Reading a nanobody interface, swap by swap

The target is a DUF4280 domain-containing protein from Amycolatopsis, possibly a single domain of it.

Target sequence: MAFPVTGNGSVECDHHGAVSLPAVSDGRLVVAGGKAVLFAGVLTQPYAKCAAPSPPGVCVTTLPSPPDSGRAARLTVGGAPVLLDSLTATSLPSATPVKVAAGQSVLTAS

Starting nanobody: QVQLVESGGGLVQAEGSLRLSCLVSGDIPDIYILGWYRQAPGKQREFVARILYDGTTDYADSVRGRFTISKDNSKKTLYLQMGSLQPEDTAVYYCRLDQYRTYWGQGTQVTVSS

Folding the sequences together gives this model.
Amino acid sequence: MAFPVTGNGSVECDHHGAVSLPAVSDGRLVVAGGKAVLFAGVLTQPYAKCAAPSPPGVCVTTLPSPPDSGRAARLTVGGAPVLLDSLTATSLPSATPVKVAAGQSVLTAS
Amino acid sequence: QVQLVESGGGLVQAEGSLRLSCLVSGDIPDIYILGWYRQAPGKQREFVARILYDGTTDYADSVRGRFTISKDNSKKTLYLQMGSLQPEDTAVYYCRLDQYRTYWGQGTQVTVSS
Repeated sequence: MAFPVTGNGSVECDHHGAVSLPAVSDGRLVVAGGKAVLFAGVLTQPYAKCAAPSPPGVCVTTLPSPPDSGRAARLTVGGAPVLLDSLTATSLPSATPVKVAAGQSVLTAS
Repeated sequence: QVQLVESGGGLVQAEGSLRLSCLVSGDIPDIYILGWYRQAPGKQREFVARILYDGTTDYADSVRGRFTISKDNSKKTLYLQMGSLQPEDTAVYYCRLDQYRTYWGQGTQVTVSS
């Protein structure tokens, strides 16, 4: 069991960049005032304000390891799995750790 | 609307080779992840390999060194070159695309005889 990530949470790279969660949230599910964040949407979003040096360049992709880490099995919005704060991932191209905060502690899911 | 169609499966003897293809139809954004998963009878679907839009690849330990994932952007086709096949590689192989949503193909059967 883990906490669904909402727009009040964060997904951050090791260079102080952050995924724009509103861009990948769906308001059909709201938890503690925050819209649920979609798993697949986060994977393909750049990290805004990432200060990574070039090379290798600013972080633009989230790579879960294992590949479905943080993908909800039982909670979807419109058929799209939500992102859970259990995500273990690196941001690319730097291959550095991603930090996740759910932004709520009310609802758990798996 | 995106559709994924796998092909290239079949029956092959142990130590043999096969090449799987997955044709991607529809509009795909510039950032995505393509991959191969497989499911043997009575087992959970497991990760095999993935390739990112920029060409970065990743493999399950069980196939590393034997399988090669690649893509041809002009043909919108994902490939899996499978070498040194063993009976434990027998499974239905599925193509997967991650973008805003996850899309799955219908699968192609690979059977490796001893």

The target's site combines helical residues (Phe39, Ala40, Leu43, Thr44), strand residues (Val60 to Pro64, Leu92) and loops bearing Leu38, Pro67, Asp68, Arg71 and Gly78 to Pro81. Numbering runs sequentially along each chain, without an antibody scheme.

All structures and outcomes here are computed, and none has been tested experimentally. Each step makes swaps in the incumbent, the best binder so far, and is judged against it.

Step 1. Problem: Is R101N predicted to enhance binding, harm it or be neutral? Solution: Neutral, so the incumbent stays. In CDR3, Arg101 hydrogen-bonds to the backbone of target Gly78, while the shorter Asn only grazes Ala40 and Ala80. That bond appears dispensable.

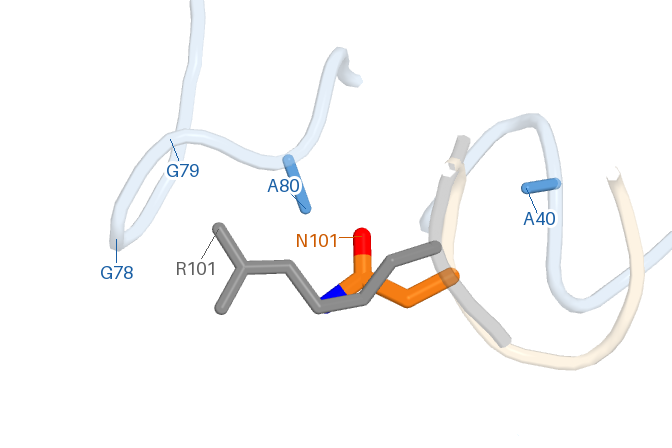
R101N near target Ala40, Gly78, Gly79 and Ala80, with the old side chain gray, the new one orange and target residues blue. These views use one predicted model apiece and draw its polar contacts as dashes; only those that persist from model to model count as bonds in the text.

Step 2. Problem: Do L52M, Y100V and T102N together undermine the incumbent's predicted binding? Solution: Yes, severely, and they are dropped. CDR2's Leu52 rests on target Leu63; in CDR3, Tyr100 lies against target Leu38 and Thr102 brushes Arg71. The variant cannot be placed reliably, and no single swap can be blamed.

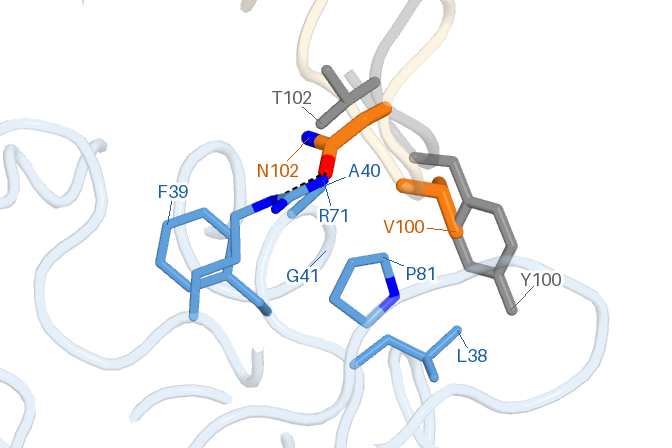
Y100V and T102N near target Leu38, Ala40 and Arg71.

Step 3. Problem: True or false: with R50L, the binder is predicted to bind less well. Solution: True, far less well. CDR2's Arg50 lies across target Leu63 and Pro67 and hydrogen-bonds to the Pro64 backbone. Leucine is shorter and cannot make that bond, which may explain why no dependable binding position emerges.

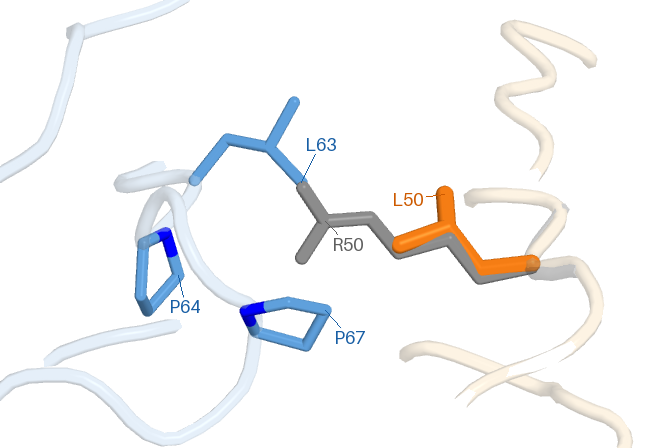
R50L laid onto the earlier pose, near target Leu63, Pro64 and Pro67.

Step 4. Problem: Is there any predicted benefit from I33D? Solution: None; it is a major liability. CDR1's Ile33 nestles against target Leu43, whereas the Asp variant has no convincing placement. Pressing a carboxylate against a hydrophobic side chain probably costs it water without offering a partner.

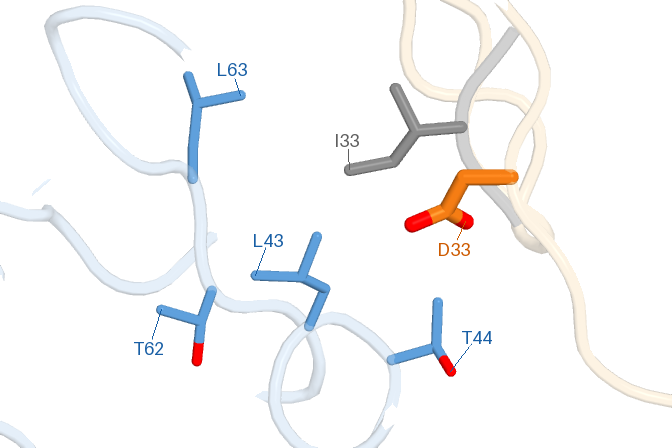
I33D near target Leu43, Thr44 and Leu63.

Step 5. Problem: Does the Y53R variant gain or lose predicted affinity? Solution: Neither, and the incumbent stands. CDR2's Tyr53 hydrogen-bonds to target Thr61, while Arg instead leans on and hydrogen-bonds to Thr44. Binder Asp54 takes over the Thr61 bond, and binder Ile31 loses Thr44. The exchanges seem to cancel.

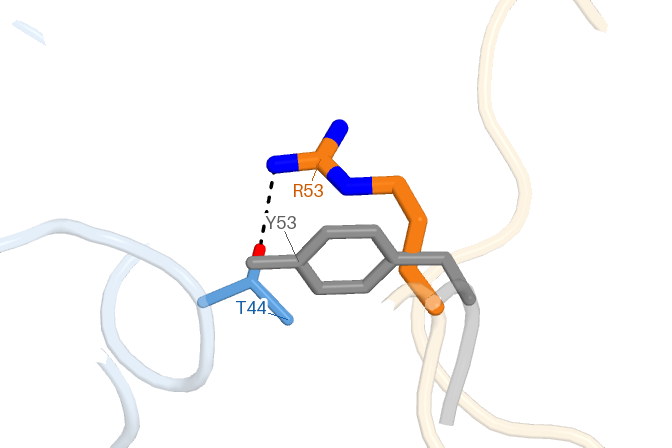
Y53R near target Thr44, with the old binder laid onto the new pose.

Step 6. Problem: What is Y53A likely to do to binding? Solution: Likely enhance it, and this becomes the incumbent. Ala53 gives up the bond to target Thr61 and makes no lasting contact. However, binder Tyr100 gains contact with target Val24 and a backbone hydrogen bond with Gly41. Removing bulk may let the binder settle more favorably.

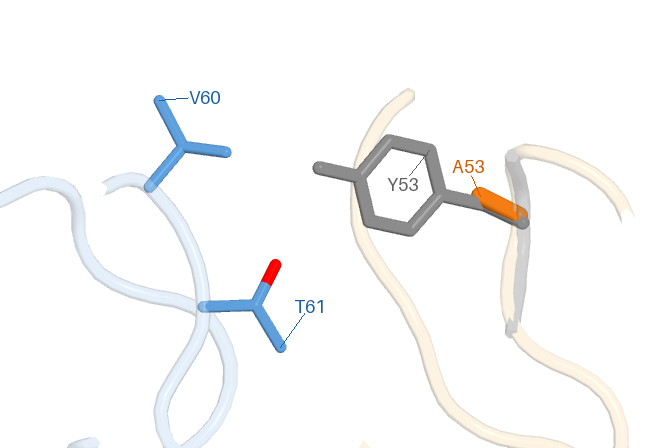
Y53A near target Val60 and Thr61.

Step 7. Problem: Are I31T, Y32N and D98Q together predicted to be enhancing, neutral or detrimental? Solution: Strongly detrimental, so none is kept. In CDR1, Ile31 sits against target Thr44 and Tyr32 skims it; CDR3's Asp98 contacts target Leu43. The variant's placement is uncertain. Lost hydrophobic surface or lost charge could matter, but the effects cannot be separated.

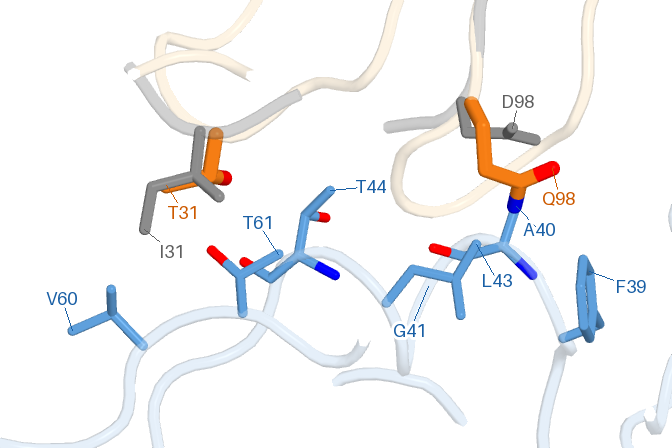
D98Q and I31T laid onto the earlier pose, near target Leu43 and Thr44.

Step 8. Problem: Does D54R undermine the incumbent's modelled binding? Solution: Yes, and the incumbent stays. CDR2's Asp54 has no persistent contact, and the longer Arg reaches target Val60. Meanwhile binder Tyr100 loses its backbone bond with target Gly41, a loss that may outweigh the gain in this setting.

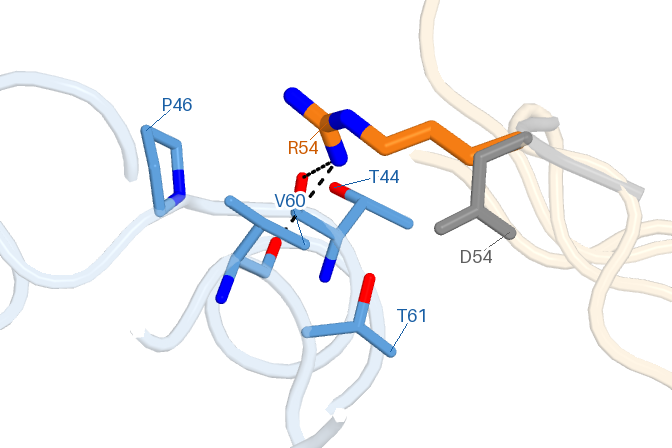
D54R near target Val60 and Thr61, with the old binder laid onto the new pose.

Step 9. Problem: True or false: with Y32K, D54R and Y100P, predicted binding falls below the incumbent's. Solution: False; it improves, and all three carry forward. Lys32 loses tyrosine's faint touch on target Thr44. Arg54 meets target Val60 and hydrogen-bonds to its backbone. Pro100 keeps target Leu38, gives up Val24 and Gly41, and adds Ala80. The binder shifts: its Tyr37 and Arg50 gain hydrogen bonds to target Asp68 and the Pro67 backbone, respectively, and its Ala53 meets Thr44. Binder Arg50 leaves target Leu63, and Asp98 leaves Leu43. Since D54R alone hurts, context evidently matters, but no one swap earns the credit.

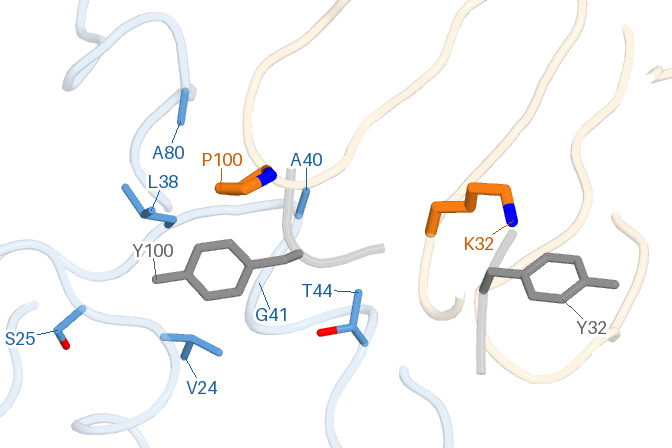
Y100P and Y32K near target Leu38, Thr44 and Ala80.

Step 10. Problem: Does I31V bring any predicted benefit? Solution: No benefit and no harm; Ile31 stays. Valine, similarly branched and hydrophobic, still rests on target Thr44. Binder Tyr37 loses its bond to target Asp68 without apparent cost.

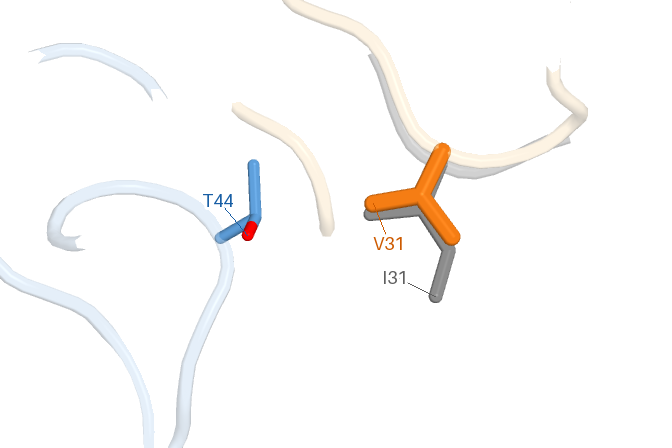
I31V beside target Thr44.

Step 11. Problem: Does the R50W variant gain or lose computed affinity? Solution: It gains, becoming the incumbent. Arg50 hydrogen-bonds to the backbone of target Pro64 and Pro67; Trp instead spreads over Phe39, Pro64, Pro67 and Asp68. A broad aromatic ring plausibly suits this proline-rich patch. Binder Asp98 also gains a salt bridge with target Arg71, while binder Asp58 loosens from Leu63.

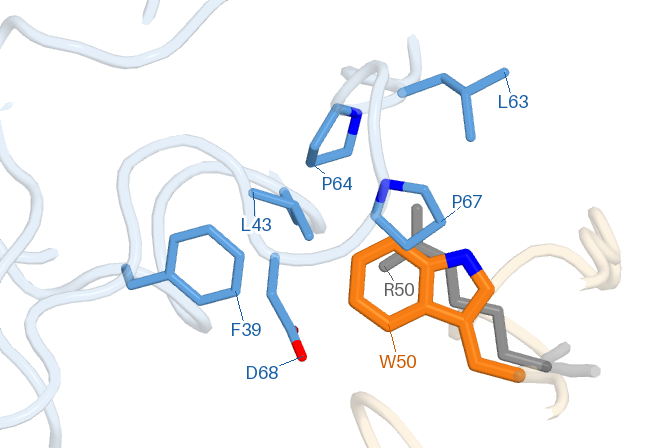
R50W near target Phe39, Pro64, Pro67 and Asp68.

Step 12. Problem: What is R101K likely to do to binding? Solution: Likely nothing, so Arg101 remains. Both long, positive side chains lie against target Gly79. As in step 1, this position seems tolerant.

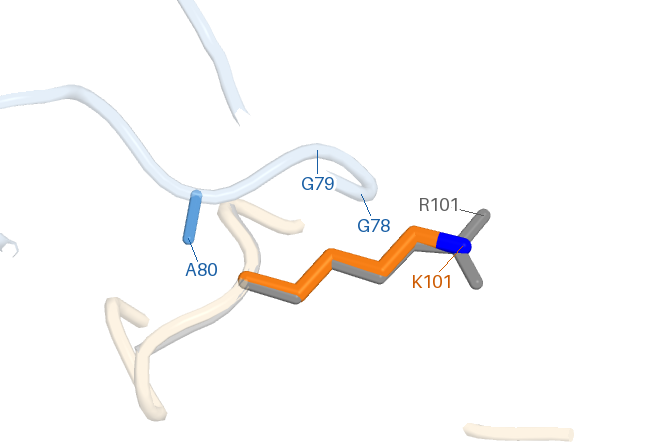
R101K near target Gly78, Gly79 and Ala80.

Step 13. Problem: Is the predicted effect of W50V enhancing, neutral or detrimental? Solution: Highly detrimental; Trp50 stays. Valine gives up the ring's contacts with target Phe39, Pro64, Pro67 and Asp68, and just grazes Leu63. Binder Lys32, by now resting on target Thr44, loses that contact. With step 3, this suggests position 50 needs reach, which hydrophobicity alone cannot replace.

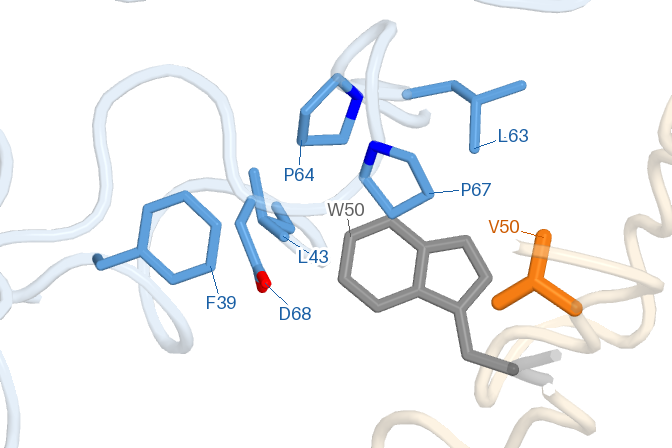
W50V near target Phe39, Leu63, Pro64 and Pro67.

Step 14. Problem: Do W50R, R54F and P100Y undermine the incumbent's predicted binding? Solution: Yes, badly, and they are discarded. They replace Trp50 on the target's proline patch, Arg54 at target Val60, and Pro100 against target Leu38 and Ala80. No reliable arrangement results. Arg50 and Tyr100 both serve in earlier incumbents, but that does not isolate Phe54 as the cause.

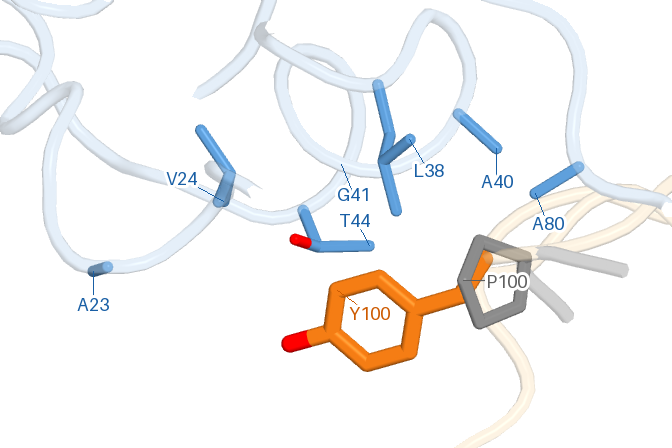
P100Y near target Val24, Leu38 and Ala80.

Step 15. Problem: True or false: with D58P, the binder is expected to bind less well. Solution: True, by a wide margin. CDR2's Asp58 lightly touches target Leu63, Pro64 and Pro67, while Pro meets Thr61 in a shifted pose. Binder Phe47 moves from target Pro67 to Leu63 and Leu92, binder Tyr37 trades its Asp68 bond for contact with Pro67, and binder Ile33 loses Ala40. Proline's constrained backbone may force this rearrangement.

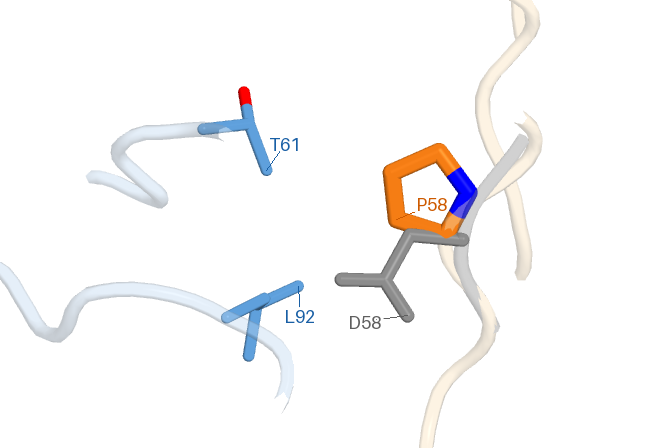
D58P near target Thr61 and Leu92, with the old binder laid onto the new pose.

Step 16. Problem: Is any benefit predicted from R96W? Solution: None; it is a serious liability. CDR3's Arg96 forms a salt bridge with target Asp68 and lies against Arg71, despite their like charges. Tryptophan is bulky and cannot form that bridge, which probably explains why the variant finds no trustworthy fit.

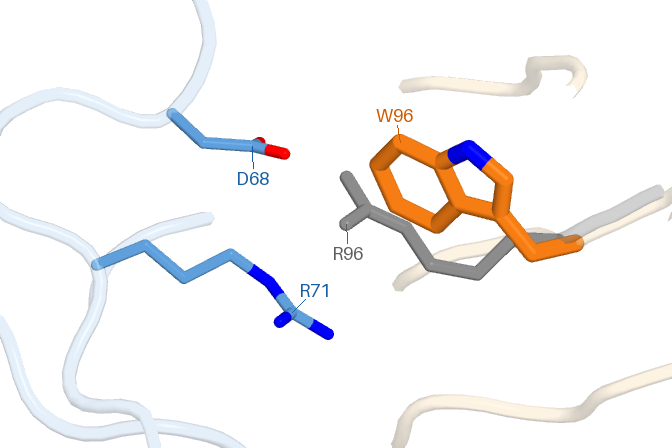
R96W laid onto the earlier pose, near target Asp68 and Arg71.

Step 17. Problem: Does the L52G variant gain or lose predicted affinity? Solution: It loses a great deal, and its placement is unresolved. Binder Leu52 only skims target Leu43 and Thr61 to Leu63, so contacts hardly explain the drop. Glycine may leave a gap or make CDR2 too flexible.

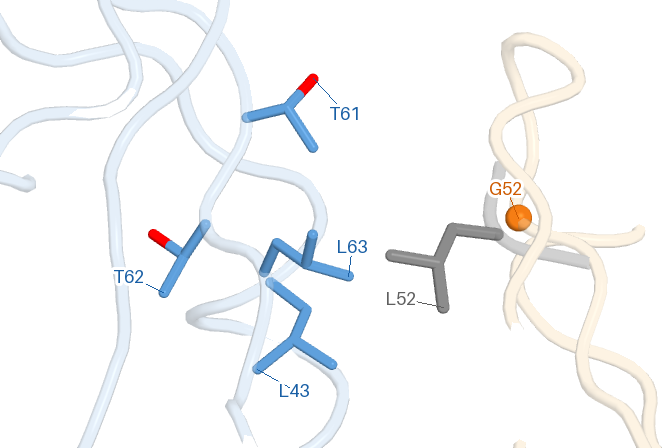
L52G laid onto the earlier pose, near target Leu43 and Thr61 to Leu63.

Step 18. Problem: What is D98F likely to do to binding? Solution: Likely diminish it sharply, so Asp98 stays. This CDR3 residue forms a salt bridge with target Arg71, and the Phe variant has no credible docking position. A large, uncharged ring presumably suits this polar spot poorly.

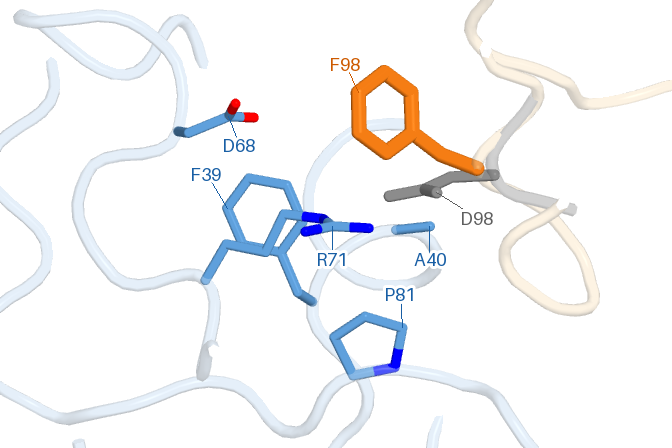
D98F laid onto the earlier pose, near target Phe39, Asp68 and Arg71.

The overall best is the step 11 design, carrying Y32K, R50W, Y53A, D54R and Y100P. It is predicted to bind far better than the start, with a confidently modelled interface.

Final nanobody: QVQLVESGGGLVQAEGSLRLSCLVSGDIPDIKILGWYRQAPGKQREFVAWILARGTTDYADSVRGRFTISKDNSKKTLYLQMGSLQPEDTAVYYCRLDQPRTYWGQGTQVTVSS

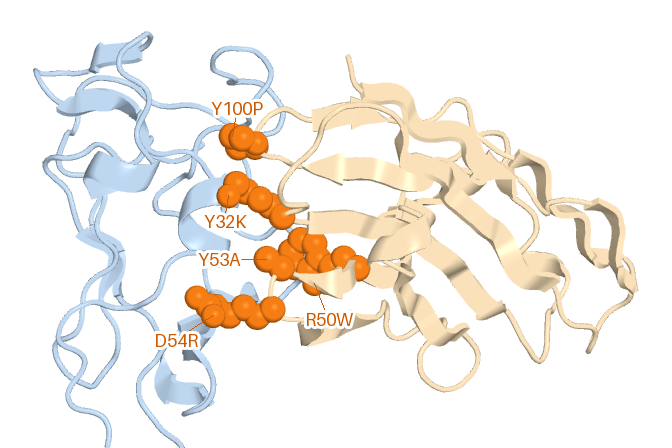
The final complex, with the target pale blue, the binder pale orange and side chains that differ from the start as orange spheres.

Against this target, the predictions favor a broad aromatic at binder position 50, covering target Phe39, Pro64 and Pro67, and a hydrophobic residue at 33, against target Phe39, Ala40 and Leu43. They favor complementary charges in CDR3: Arg96 for target Asp68 and Asp98 for target Arg71. Binder position 53 does best small, while Lys32, Arg54 and Pro100 are supported only as a set. Positions 31 and 101 tolerate the modest single swaps tried. The predictions disfavor shorter aliphatic side chains at 50, an acid at 33, aromatics in place of either CDR3 salt bridge, glycine at 52 and proline at 58, even though those last two positions make only light contact with the target.